User: The target is an RNA polymerase sigma-70 region 2 domain-containing protein from unclassified Gemmatimonadota: MTQPLTPDACLVERMAAGDRGAGQELAERHRLSVYARVYAMLIDPGAAEQVVVQTFDQAWRSAREFKASAASPLAWLVGIARGLAERRKRWMARSDSPIEPPRS

The starting binder is a nanobody: QVQLQESGGGLVQAGGSLRLSCTTSGRTSSIRLLSWFRQAPGEEREFVGAITSLLGMKYYADSVKGRFTISRDNAKNTFYLQMNSLKTEDTAVYYCAALKRITGFNTPEKYDYWGQGTQVTVSS

The predicted pose of the binder on its target:
């Protein structure tokens, strides 16, 4: 009999307390789902990979602000990813230039 | 302040392997992304690969995927570039670089800290 998986909400709570292992587990669990959502928006594998990495970095930094009453952890991650992908998509549409998105 | 120091460069035959090291010191807790770039004479600096400092997620340029691997040893404040199946096109000065905020990987002008570089020469 295998152990049940730690709930996503528990992983986010532990991330907020500084537990890097919890953050790594959440990222491993959802990385492909987030990638698929971002790829559907950008149709660019390299840009999608960059947005996925940014998503989990922002999730780590904002874990203390997660409100389980407002969204599931996956919905929260997808929300972060969608916002980043939208900004990236507008930047890509504006220019053939090598100019990267603004730092924030 | 963060300081970066590369080592491990040298001369190697095509098909061979080499491992570069980048030792970090100073206020390293502020670093969110550690990256390798390379620059051949007369070329712009080219992104090679990166590792996020918090969660260890890795990203590689298409030209090196499957041949190069980034890893990190937090106890030694060192990250590595393992280069396998080297080609003459890999000849360059290799730089490690660090970002305090992850806004993108491919733009050298956005990186906050740079090492001095180490020469890698791949002979045919």
């Amino acid at each position: 009999m295998t152990q049940p998986l730690t709930p996503d909400a528990c992983l986010v709570e532990r991330m907020a307390a500084g537990d890097r292992g919890a953050g790594q587990e959440l990222a491993e669990r959802h990385r492909l789902s987030v990638y698929a959502r971002v790829y559907a928006m950008l149709i660019d594998p390299g840009a999608a990979e960059q947005v996925v990495v940014q998503t989990f970095d922002q999730a780590w930094r904002s874990a203390r602000e997660f409100k389980a009453s407002a969204a599931s952890p996956l919905a929260w991650l997808v929300g972060i990813a969608r916002g980043l992908a939208e900004r990236r998509k507008r930047w890509m549409a504006r220019s053939d230039s090598p100019i990267e998105p603004p730092r924030s | 302040q963060v300081q970066l120091q590369e080592s491990g460069g040298g001369l190697v035959q095509a098909g061979g392997s080499l491992r570069l090291s980048c030792t970090t010191s100073g206020r390293t807790s502020s670093i969110r992304l550690l990256s390798w770039f390379r620059q051949a004479p007369g070329e712009e600096r080219e992104f090679v690969g990166a590792i996020t400092s918090l969660l260890g997620m890795k990203y590689y340029a298409d030209s090196v995927k499957g041949r190069f691997t980034i890893s990190r040893d937090n106890a030694k404040n060192t990250f590595y570039l393992q280069m396998n199946s080297l080609k003459t096109e890999d000849t360059a000065v290799y730089y490690c670089a660090a970002l305090k905020r992850i806004t993108g990987f491919n733009t050298p002008e956005k990186y906050d800290y740079w090492g001095q570089g180490t020469q890698v020469t791949v002979s045919s």

Where do they meet?

Expert: The site spans the target's helices, including Arg20, Phe56, Trp60 and Arg61, and a loop around Glu100 and Arg103. The nanobody engages it mainly through CDR2 and CDR3, two of its three variable loops. Numbering runs sequentially along each chain, not by an antibody scheme. All structures and rankings here are predictions, with no experimental support.

User: What happens in the first step, Ser53Arg in the binder's CDR2?

Expert: It ranks far worse than the parent, meaning the best design so far. Ser53 makes a backbone hydrogen bond with target Arg20, while the variant has no reliable pose. A long, positive side chain probably fits badly beside another arginine.

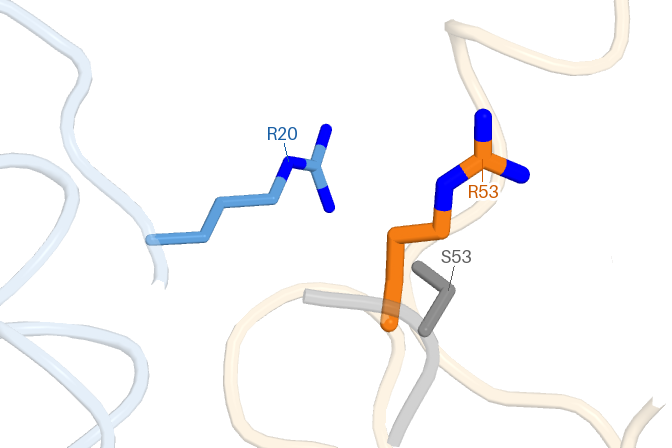
Ser53Arg beside target Arg20, with the old side chain gray, the new one orange and target residues blue. These views use one predicted model apiece and draw its polar contacts as dashes; the text counts only contacts that most of the models share.

User: What about Arg32Asp in CDR1?

Expert: That ranks worse. Binder Arg32 lies near the like charge of target Arg61, so a reversal looks attractive, yet the aspartate variant cannot be placed with confidence. Charge alone seems a poor guide here.

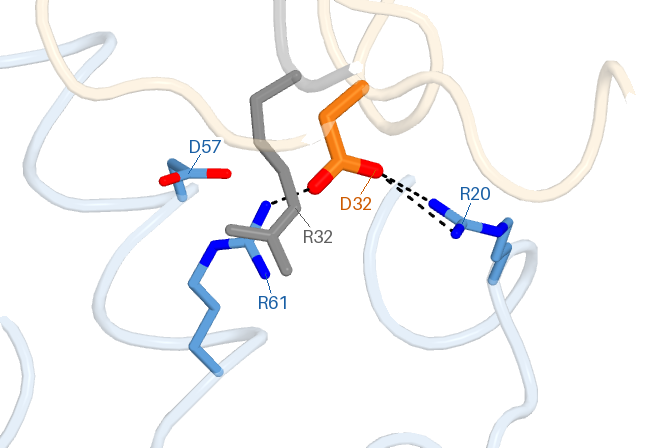
Arg32Asp with target Arg20, Asp57 and Arg61.

User: And Leu99Ile in CDR3?

Expert: The ranking is about the same, and the parent stays. Neither side chain keeps a steady contact with the target, which may be why exchanging these similar hydrophobic residues matters little.

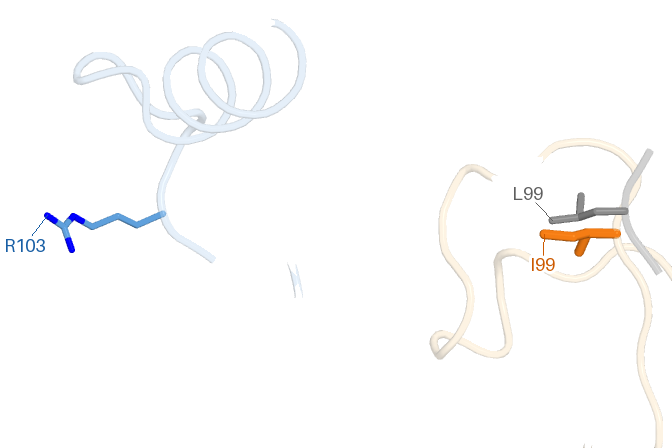
Leu99Ile with target Arg103.

User: How does Arg101Tyr, also in CDR3, fare?

Expert: It ranks far worse. Binder Arg101 hydrogen-bonds to the backbone of target Ser104, though it also sits near the positive target Arg61. Tyrosine removes that like charge but yields no dependable pose. Its bulky ring may be hard to accommodate.

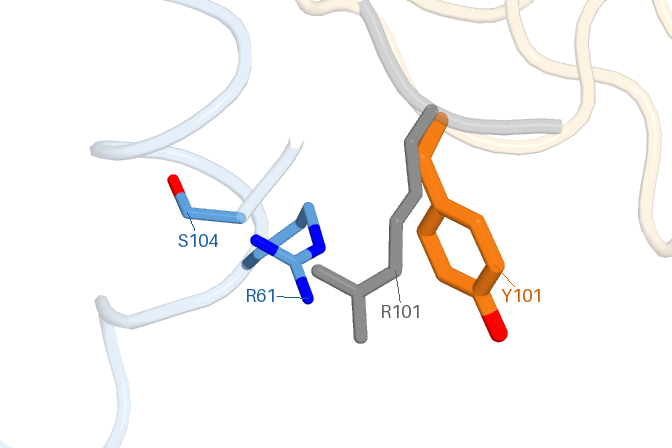
Arg101Tyr overlaid on the parent's pose, with target Arg61 and Ser104.

User: What does Leu55Gln do in CDR2?

Expert: The design ranks worse. Leu55 nestles against target Gly23, Phe56 and Trp60, and with glutamine the binder's placement is uncertain. That largely aromatic patch probably prefers a hydrocarbon to an amide that needs hydrogen-bond partners.

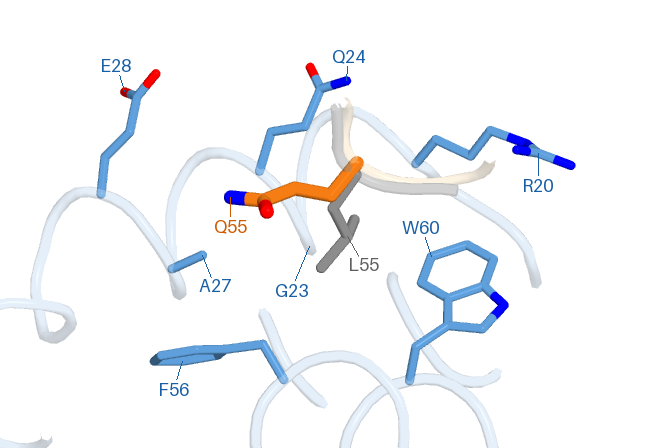
Leu55Gln overlaid on the parent's pose, near target Gly23, Phe56 and Trp60.

User: Suppose Leu33Ala in CDR1 comes with Phe105Ile in CDR3?

Expert: The pair ranks about level with the parent and is not kept. Binder position 33 has no lasting target contact either way. Phe105 rests against target Gln50 and Val53, whereas isoleucine reaches only Val53. Elsewhere, a backbone hydrogen bond forms between binder Lys58 and target Arg31, and one between binder Ile102 and target Gln54 disappears. The gains and losses may offset each other.

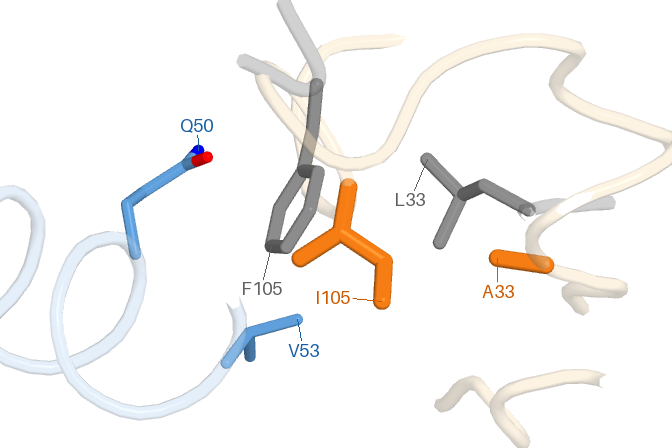
Phe105Ile and Leu33Ala with target Gln50 and Val53.

User: And Arg32Phe with Phe105Val?

Expert: Together they rank worse. The binder gives up the arginine near target Arg61 and the ring lying against target Gln50 and Val53, and no trustworthy pose emerges. Valine may be too small for that surface, but either substitution could be responsible.

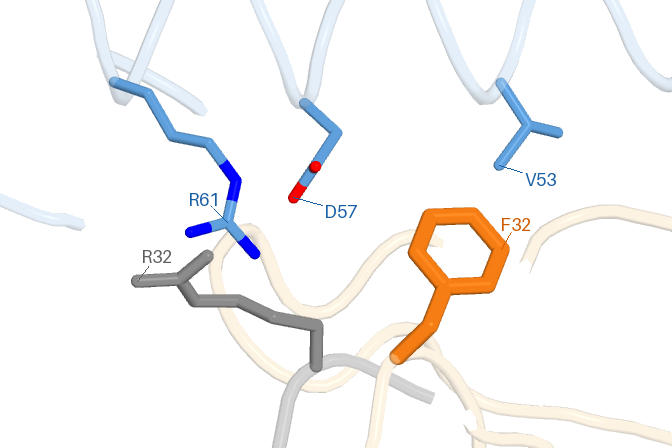
Arg32Phe with target Val53, Asp57 and Arg61.

User: What comes of Met57Gln in CDR2?

Expert: It ranks worse than the parent. Met57 lies against target Arg31 and Phe56, while the variant's position is unresolved. Glutamine has a similar length, so the likelier problem is its polarity beside the aromatic ring.

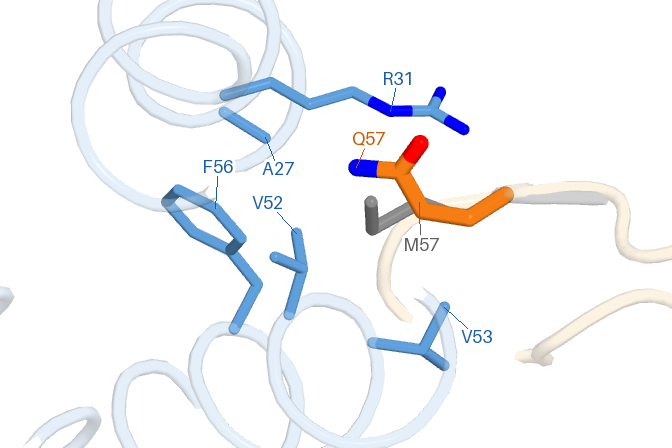
Met57Gln overlaid on the parent's pose, near target Arg31, Val53 and Phe56.

User: How about two CDR2 substitutions, Leu55Asn and Tyr59Arg?

Expert: This step ranks far worse. In the parent, Leu55 covers the target's aromatic patch and Tyr59 leans on target Glu49. Arginine could in principle pair with that glutamate, but there is no reliable pose to show it. The result fits a dislike of polar residues at binder position 55, without separating the two effects.

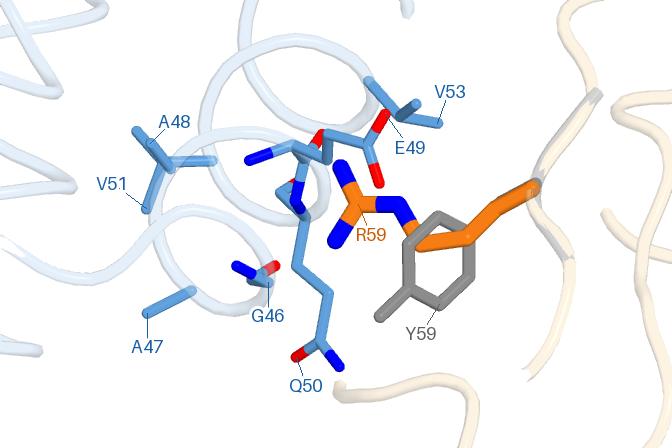
Tyr59Arg overlaid on the parent's pose, near target Glu49, Gln50 and Val53.

User: What is the effect of Thr107Tyr in CDR3?

Expert: The ranking hardly moves, so threonine stays. Thr107 only grazes target Glu100, whereas the larger tyrosine reaches target Ile99, and binder Leu55 adds a backbone hydrogen bond with target Gln24. These extra contacts bring no clear predicted benefit.

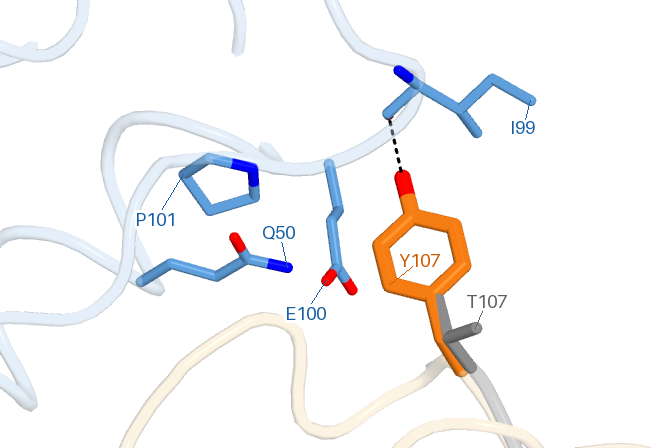
Thr107Tyr with target Gln50, Ile99, Glu100 and Pro101, the parent overlaid on the variant's pose.

User: And Leu55Ile in CDR2 with Gly104Glu in CDR3?

Expert: That combination ranks far worse. Leu55 fits against target Gly23, Phe56 and Trp60, and Gly104 just brushes target Gln50, but the variant has no convincing placement. Isoleucine's branching might spoil the fit, or glutamate might crowd a loop that needs glycine's flexibility. This step cannot distinguish them.

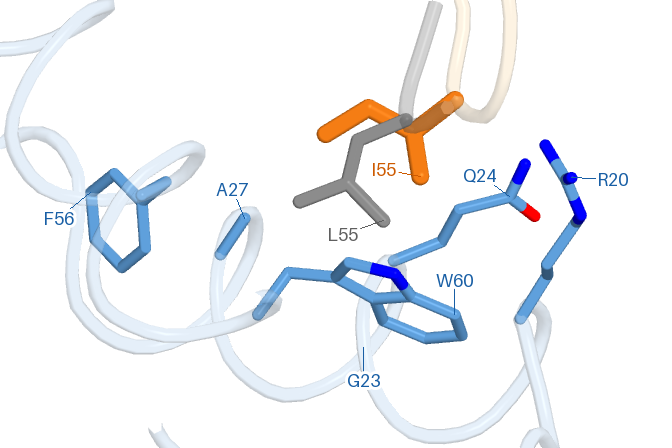
Leu55Ile overlaid on the parent's pose, near target Gly23, Phe56 and Trp60.

User: What about Leu99Gln and Arg101Asp, both in CDR3?

Expert: This variant ranks better and becomes the parent. Binder position 99 still has no steady target contact. Neither does Asp101, so the arginine's hydrogen bond to target Ser104 goes, along with its like charge near target Arg61. Binder Tyr59 gains packing and a hydrogen bond with target Gln50, while binder Ser53 loses its backbone bond with target Arg20. Relief of repulsion is a plausible reason, though neither substitution is tested alone.

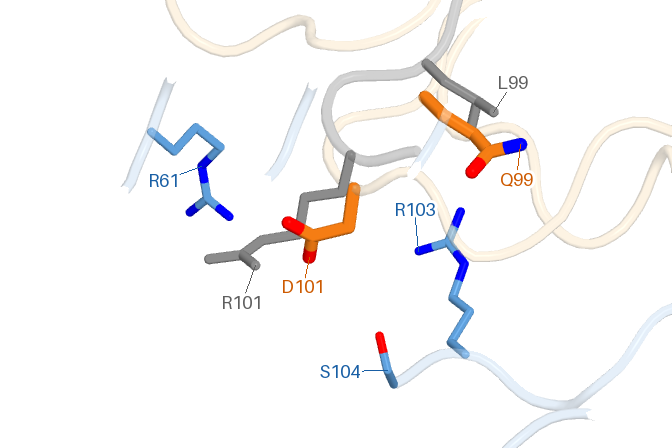
Arg101Asp and Leu99Gln with target Arg61, Arg103 and Ser104.

User: On that parent, how do Arg32Leu in CDR1 and Lys110Ile in CDR3 do?

Expert: They rank far worse. In this parent, Arg32 forms a salt bridge with target Asp57 and lies against target Arg61 despite their shared charge, while Lys110 lightly touches target Glu100. The variant cannot be placed reliably. Losing the salt bridge could explain the drop, but the lysine may matter too.

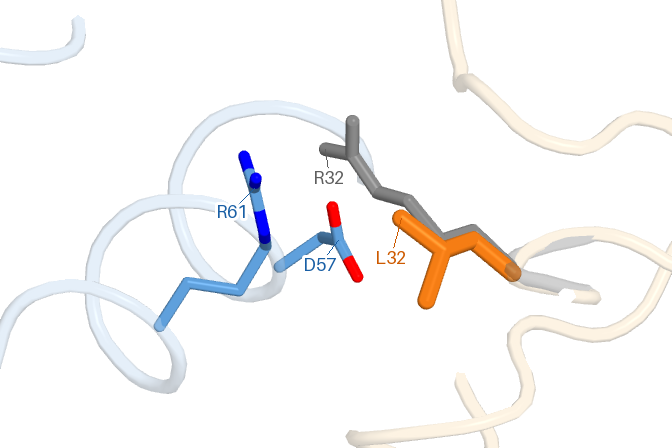
Arg32Leu overlaid on the parent's pose, with target Asp57 and Arg61.

User: And Arg32Lys with Thr107Ser?

Expert: They rank roughly even with the parent and are not carried forward. Lys32 keeps none of arginine's steady contacts with target Asp57 and Arg61, and Ser107 loses the faint touch on target Glu100. The pose shifts, bringing binder Thr52 against target Val53 and binder Leu54 against target Asp57, with a backbone hydrogen bond between binder Gly56 and target Gln24. Meanwhile binder Tyr59 leaves target Gln50, and the binder's framework Lys65 loses a salt bridge with target Glu49. One set of contacts apparently compensates for the other.

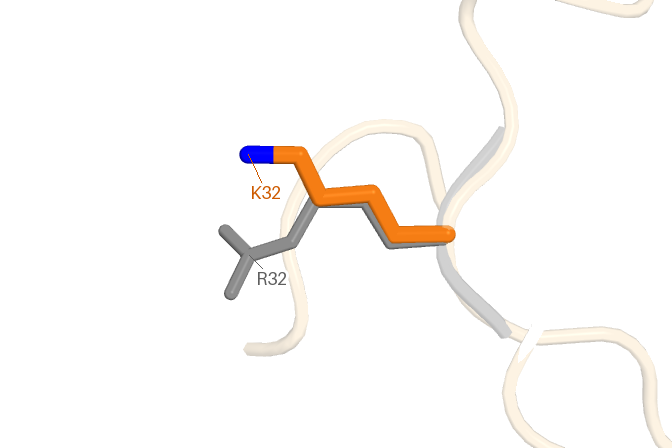
Arg32Lys, with the parent overlaid on the variant's pose and no target residue near enough to draw.

User: What does Gly56Asp do in CDR2?

Expert: It ranks better, giving a new parent. Glycine has no steady target contact here, whereas aspartate forms a salt bridge with target Arg20. Binder Leu55 also gains packing against target Gln24, although binder Met57 slips off target Arg31. Giving that Arg20 a negative partner probably accounts for the gain.

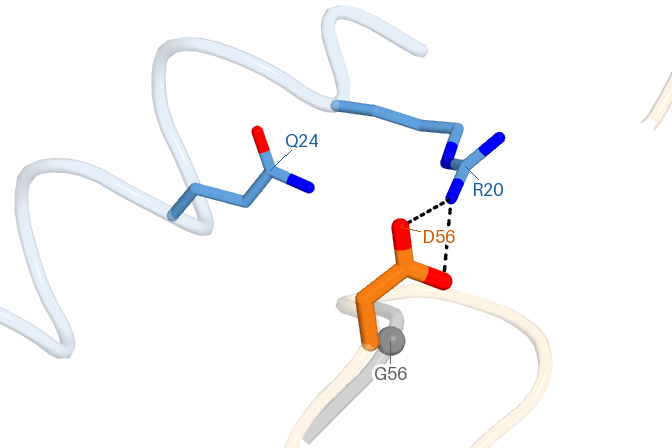
Gly56Asp with target Arg20 and Gln24.

User: How about Leu54Ile and Tyr59Phe in the same loop?

Expert: There is little change in rank, so the parent stands. Ile54 keeps leucine's backbone hydrogen bond with target Arg20 and its contact with target Trp60, and adds packing against that arginine. Tyr59 touches target Gly46, Glu49 and Gln50 and hydrogen-bonds to the last. Phenylalanine, lacking the hydroxyl, settles on target Val53 instead. Binder Thr103 also loses contact with target Arg103, and binder Phe105 and Asn106 lose backbone bonds with target Glu100. The contacts do not explain why these losses cost so little.

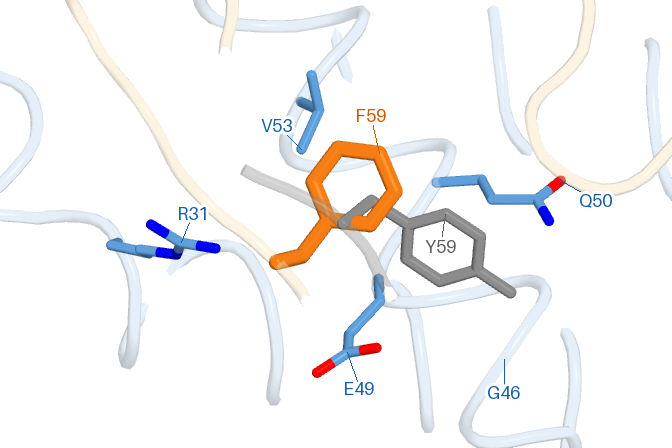
Tyr59Phe near target Gly46, Glu49, Gln50 and Val53.

User: What happens with Asp112Gln in CDR3?

Expert: The variant ranks far worse. Asp112 forms a salt bridge with target Arg103, and neutral glutamine holds no steady contact. Binder Ile102 gains packing against target Gln54, but binder Phe105 loses its own contact there and its backbone bond with target Glu100. The hydrogen bond from binder Tyr59 to target Gln50 goes too. The negative charge may help hold CDR3 against the target's loop.

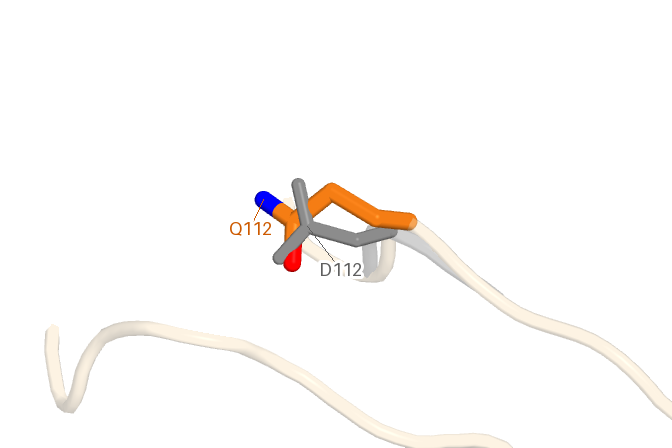
Asp112Gln, with the parent overlaid on the variant's pose and no target residue near enough to draw.

User: And Leu54Asp in CDR2?

Expert: It ranks better and is carried forward. Leu54 offers a backbone hydrogen bond with target Arg20 and packing against target Trp60. Aspartate lies against both, forming a salt bridge with the arginine and a hydrogen bond with the tryptophan. Binder Ile102 also gains packing against target Gln54. A carboxylate seems to suit this spot because it can satisfy both a positive charge and a ring NH.

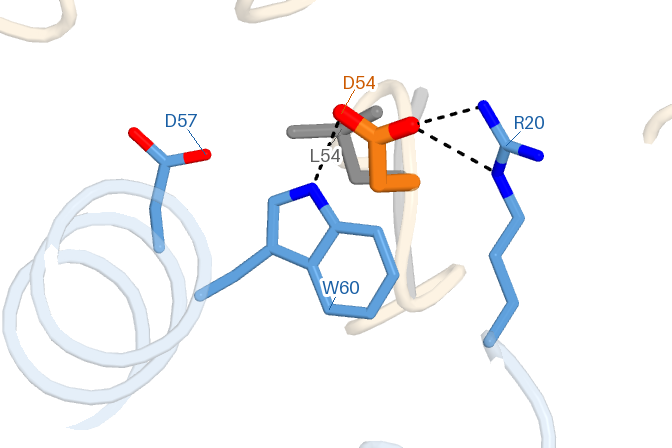
Leu54Asp with target Arg20, Asp57 and Trp60.

User: What does Thr107Ala do in CDR3?

Expert: It ranks about the same and is not adopted. Threonine's glancing contact with target Glu100 becomes a backbone hydrogen bond with alanine. Such a bond needs no particular side chain, which fits this position's apparent tolerance.

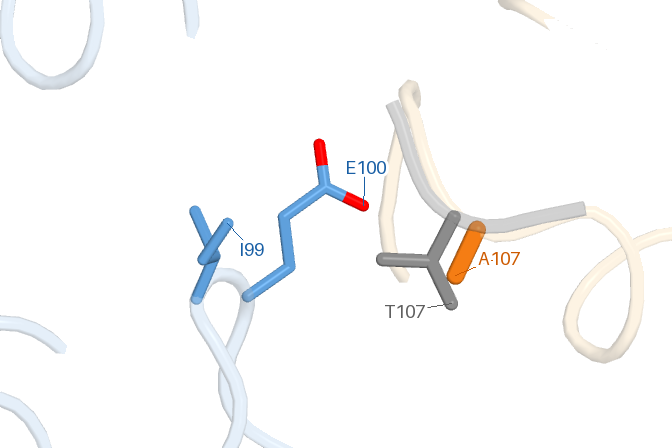
Thr107Ala with target Ile99 and Glu100.

User: Which design ranks best overall?

Expert: The one carrying Leu54Asp, Gly56Asp, Leu99Gln and Arg101Asp, which ranks far better than the start and has a confidently predicted interface. Its sequence is: QVQLQESGGGLVQAGGSLRLSCTTSGRTSSIRLLSWFRQAPGEEREFVGAITSDLDMKYYADSVKGRFTISRDNAKNTFYLQMNSLKTEDTAVYYCAAQKDITGFNTPEKYDYWGQGTQVTVSS

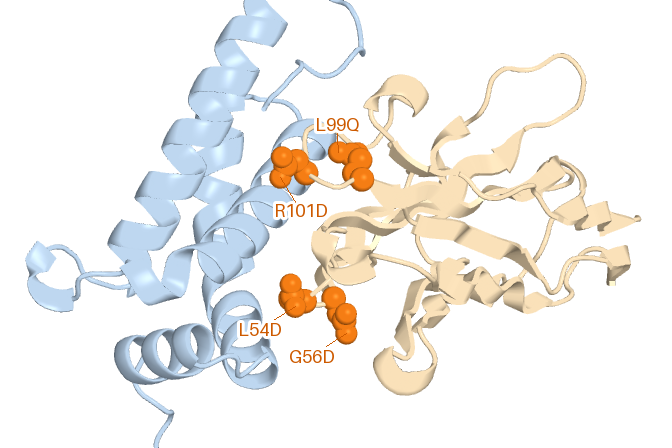
The whole final complex, with the target pale blue, the binder pale orange and side chains that differ from the start as orange spheres.

User: So what does this target want from a binder?

Expert: The predictions favor a CDR2 that combines acidic and hydrophobic side chains. Aspartate helps at binder positions 54 and 56, near target Arg20, although only Asp54 holds that salt bridge in the final model. Binder Leu55 and Met57 cover the patch around target Phe56. An aromatic ring suits binder position 59, where tyrosine meets target Glu49 and Gln50, and binder Lys65 pairs with that glutamate.

In CDR3, Ile102 and Phe105 supply hydrophobic packing around target Gln54, while binder Thr103, Phe105, Asn106 and Lys110 engage the target's loop. Aspartate is favored over glutamine at binder position 112, even though its salt bridge is not among the final contacts. Binder Gln99 and Asp101 are supported only as a pair. In CDR1, Arg32 pairs with target Asp57, and the only replacement that holds its rank is another positive residue, lysine. Binder position 107 tolerates both small and large side chains.

The predictions argue against arginine at binder position 53, tyrosine at 101, aspartate at 32, and polar amides in place of the hydrophobic residues at 55 and 57.